The target is an SCO family protein from Burkholderiales: MALALAAAGAWPLRPAQAQAAAGQAIHFTLNGPAGPVTERSHPGKHLLLAIGYTTCPDICPTTLYEWAQTLQTMRRPEAIAPLFVSIDPGDTPQALQTYTRFFDERIVGLTGEPERIQALARQLGATFGYRLNGQKVAQPQPGSGYGVYHSALIYLIGPDRKLIDVFDYQIGAEGLTAALDKVLGDAPVSVQP

The starting design is an 85-residue minibinder: GEKVRDTSPTFRELFREVTREFWRQIRKFPGISKDGRMLLQLEMLRGFLEANQEYARRHGKSKLSDEDYRRVKREFMRDLRRAFQ

The binder's first helix lies along the target's P57, D58, P61, T62, Y65 and E66. Its second helix reaches the target's acidic D88 and D91 and an aromatic patch formed by Y99, F102 and F103. None of these binders was made or assayed, so all structures and binding effects are predictions.

## Step 1: R5K

The binder's loop residue R5 only grazes target T73. With lysine there, predicted binding is essentially unchanged. K5 makes no lasting contact, suggesting a peripheral position, and the starting design remains the current lead.

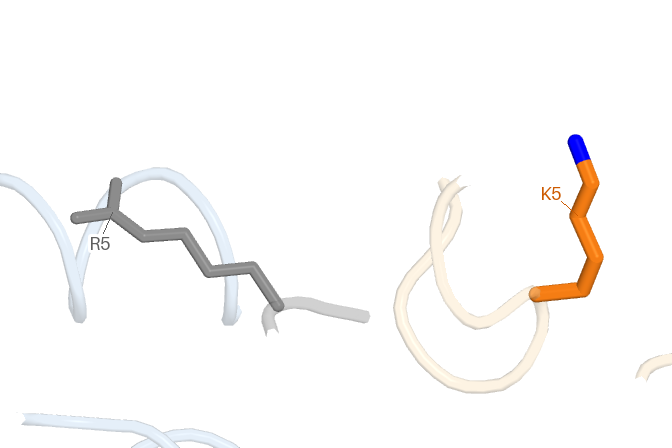
R5K, with the old side chain gray and the new one orange; target residues, blue in other close-ups, are too distant to appear. In every panel, a dashed line is a polar contact in that particular model; the text follows the consensus of the predictions, so the two can differ.

## Step 2: Q41I

Q41, in the binder's second helix, lightly touches target T54, C56, P61 and Y99. Isoleucine is predicted to diminish binding sharply and is dropped. The variant cannot be placed reliably on the target, so there are no contacts to explain the loss.

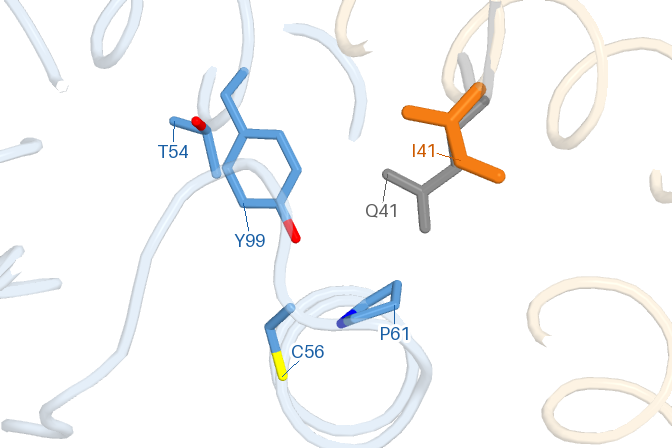
Q41I beside target T54, C56, P61 and Y99.

## Step 3: G31E

G31 sits in a binder loop without any persistent target contact. Glutamate is predicted to boost binding greatly, and this variant becomes the current lead. E31 does not engage the target either, so contacts leave the gain unexplained. Replacing a flexible glycine might steady the loop.

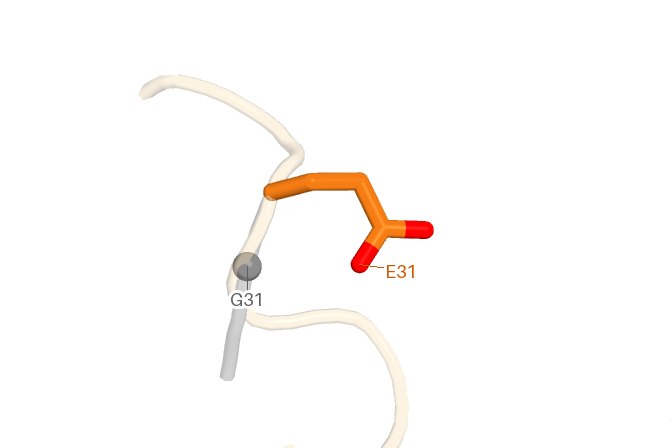
G31E, with no target residue near enough to show.

## Step 4: F11Y

In the binder's first helix, F11 rests against target Y65. The predicted effect of tyrosine is negative, so F11 stays. Y11 meets the same ring, and its added hydroxyl may be costly to take out of water.

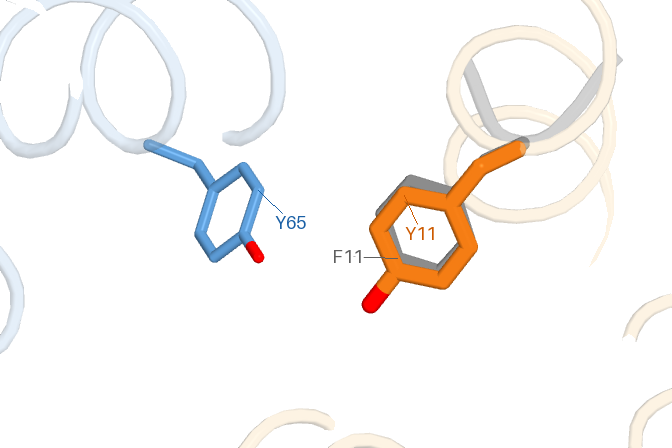
F11Y next to target Y65.

## Step 5: K34H

From the binder's second helix, K34 forms salt bridges with target D88 and D91, hydrogen-bonds to T55 and lies against G90 and D91. Predicted binding is reduced with histidine, and the mutation is set aside. H34 hydrogen-bonds to both aspartates and the G90 backbone, but a mostly neutral ring probably cannot replace lysine's charge.

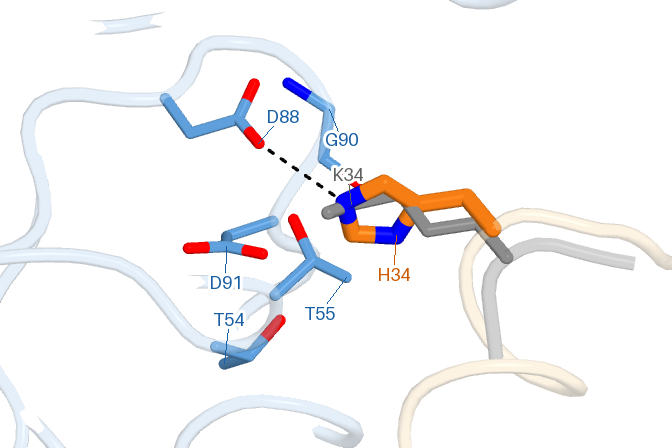
K34H among target T54, T55, D88, G90 and D91.

## Step 6: W23M

W23, in the binder's first helix, covers target T55 and P57. Methionine has a strongly negative predicted effect and is not kept. M23 touches the same residues, which suggests that the breadth and rigidity of tryptophan's ring matter.

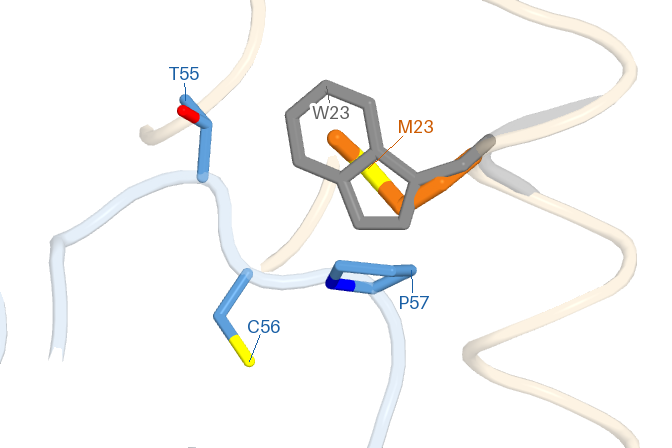
W23M with target T55, C56 and P57.

## Step 7: K34T

Threonine now replaces the binder lysine that pairs with target D88 and D91. Predicted binding is greatly reduced, and the current lead stands. T34 merely brushes target T55, apparently too short to reach the aspartates and lacking a charge to attract them.

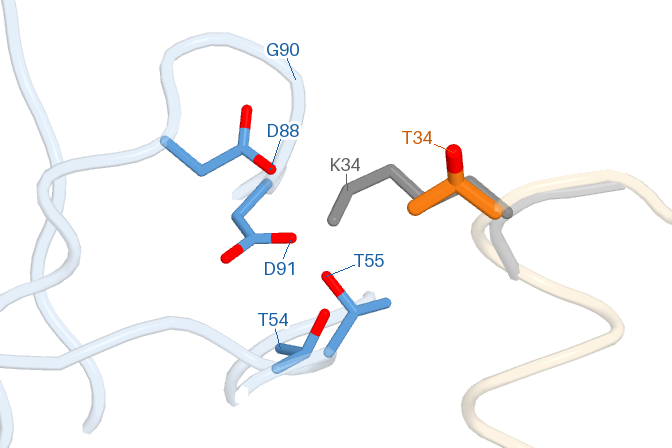
K34T with target T54, T55, D88, G90 and D91.

## Step 8: K34R

This mutation puts arginine at the same binder position, where lysine engages target T55, D88 and D91. It is predicted to diminish binding, so lysine remains. R34 preserves the salt bridges but hydrogen-bonds to target Y146 instead of T55. Charge alone seems insufficient, and lysine's compact tip may fit better.

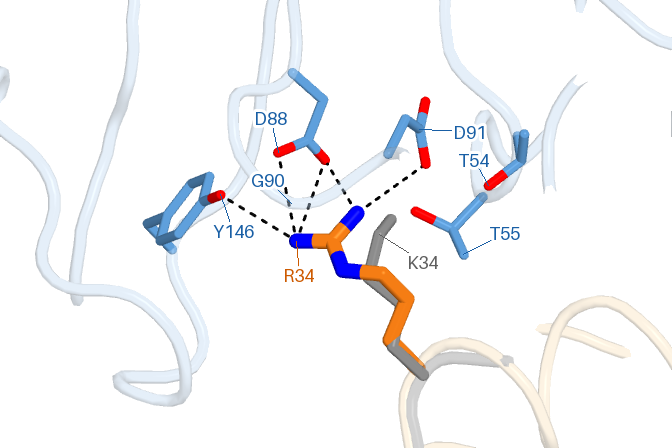
R34 from the K34R mutation, shown with target residues including T55, D88, D91 and Y146.

## Step 9: W23S

Serine takes the place of the binder tryptophan lying over target T55 and P57. The predicted effect is large and negative, and W23 is retained. S23 reaches P57 but loses T55. As with methionine, the likely cost is the missing flat, nonpolar surface.

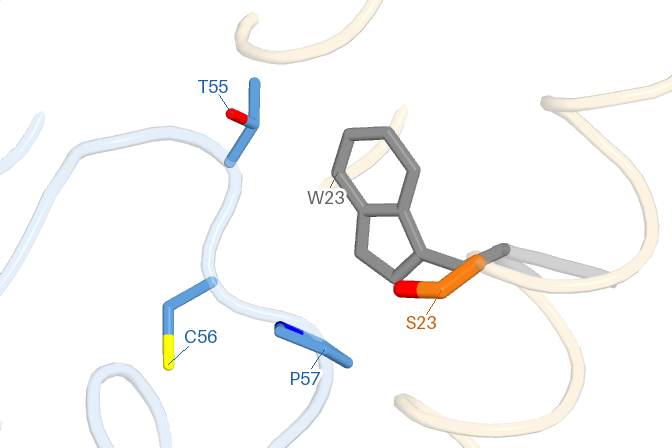
W23S beside target T55, C56 and P57.

## Step 10: F15Y

F15, in the binder's first helix, nestles against target P61, T62 and Y65. Predicted binding is improved with tyrosine, which joins E31 in the current lead. Y15 keeps the same partners, while binder T7 picks up target Q69. The site may accommodate a polar ring edge, but no new hydrogen bond appears to explain the gain.

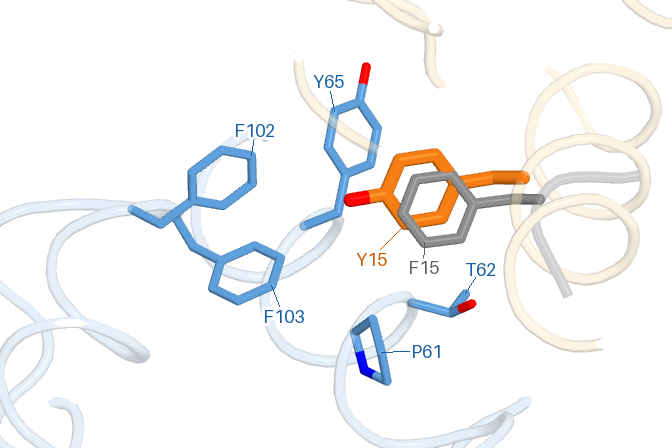
F15Y amid target P61, T62, Y65, F102 and F103.

## Step 11: T7H

In the current lead, loop residue T7 touches target Q69 and A173 and hydrogen-bonds to E174. Histidine is predicted to diminish binding and is discarded. H7 retains only the A173 contact, perhaps because its bulkier ring cannot reproduce the placement of threonine's hydroxyl.

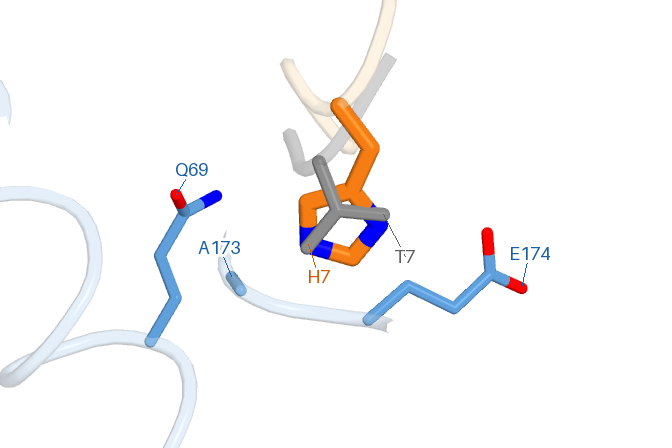
T7H near target Q69, A173 and E174.

## Step 12: D6L

The neighbouring binder residue, D6, just skims target Y65 and Q69. Leucine has a positive predicted effect and is carried forward with E31 and Y15. The L6 backbone hydrogen-bonds to target Y65, and binder T19 and L45 gain contact with target D58 and P61, respectively. Since the bond uses the backbone, leucine may help indirectly by changing how the loop sits.

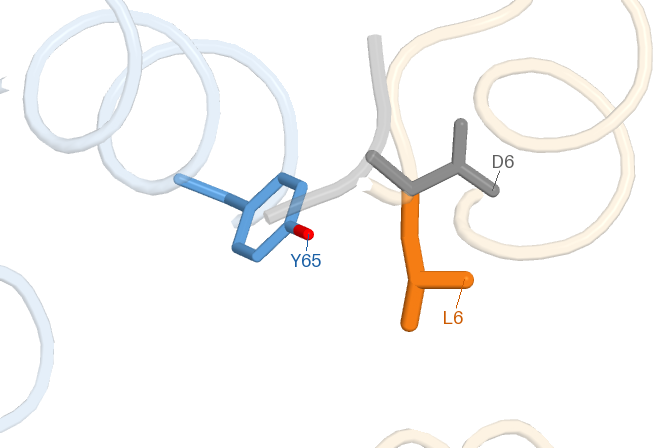
D6L alongside target Y65.

## Step 13: R16P

R16, in the binder's first helix, forms a salt bridge with target D58, leans on T62 and Y169, and hydrogen-bonds to Y169. With proline, predicted binding is severely reduced, so R16 stays. P16 touches only D58, without the salt bridge. Lost polar bonds and proline's tendency to distort helices could both contribute.

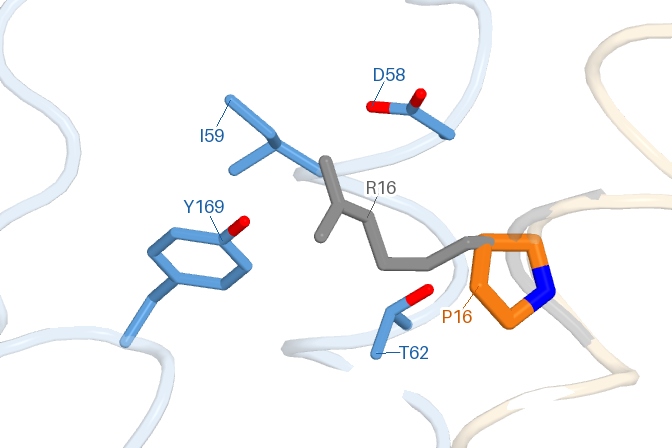
R16P with target D58, I59, T62 and Y169.

## Step 14: L42F

L42, in the binder's second helix, sits against target Y99, F102 and F103. Phenylalanine leaves predicted binding about the same, and the current lead keeps leucine. F42 trades target F103 for T98, so the larger side chain seems to shift the packing without improving it.

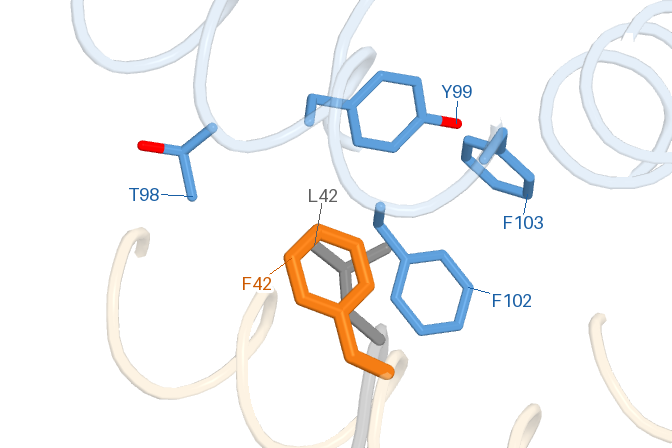
L42F facing target T98, Y99, F102 and F103.

## Step 15: R5L

Binder R5 now has glancing contact with target Q69 and T73. Predicted binding is effectively unchanged by leucine, which is not adopted. L5 only brushes Q69. Together with the lysine result, this suggests that the side chain contributes little.

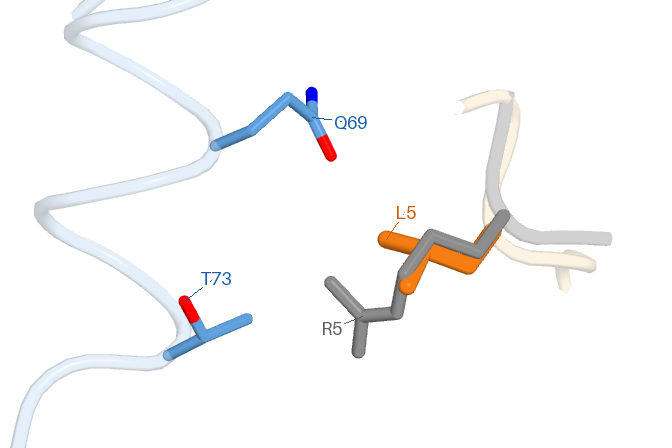
R5L near target Q69 and T73.

## The final design and what the target favors

The best design combines G31E, F15Y and D6L, and its predicted binding is greatly improved over the start: GEKVRLTSPTFRELYREVTREFWRQIRKFPEISKDGRMLLQLEMLRGFLEANQEYARRHGKSKLSDEDYRRVKREFMRDLRRAFQ

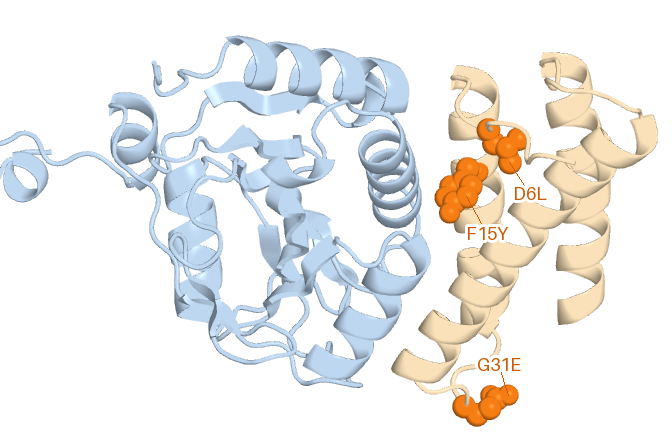
The final complex, with the target pale blue, the binder pale orange and the side chains from D6L, F15Y and G31E as orange spheres.

The predictions favor positive side chains facing the target's acidic loops: binder R16 at target D58, and K34 at target D88 and D91, where even arginine falls short. They also favor particular rings along the binder's first helix: tryptophan at 23 over target T55 and P57, tyrosine at 15 against target P61, T62 and Y65, and phenylalanine at 11 beside Y65. In the binder's loops, they prefer leucine at 6, threonine at 7 and glutamate at 31, although the last makes no stable contact.

The confidently modelled final interface also pairs binder R12 and R20 with target E66 and D58, respectively, and sets the hydrophobic M38, L42 and L45 on the target's aromatic patch. Of these binder positions, only 42 is varied here, and leucine and phenylalanine fare alike. Position 5 is similarly tolerant.

Above all, the predictions argue against removing the ring at binder position 23, placing a short neutral residue at 34, or introducing proline at 16 or isoleucine at 41.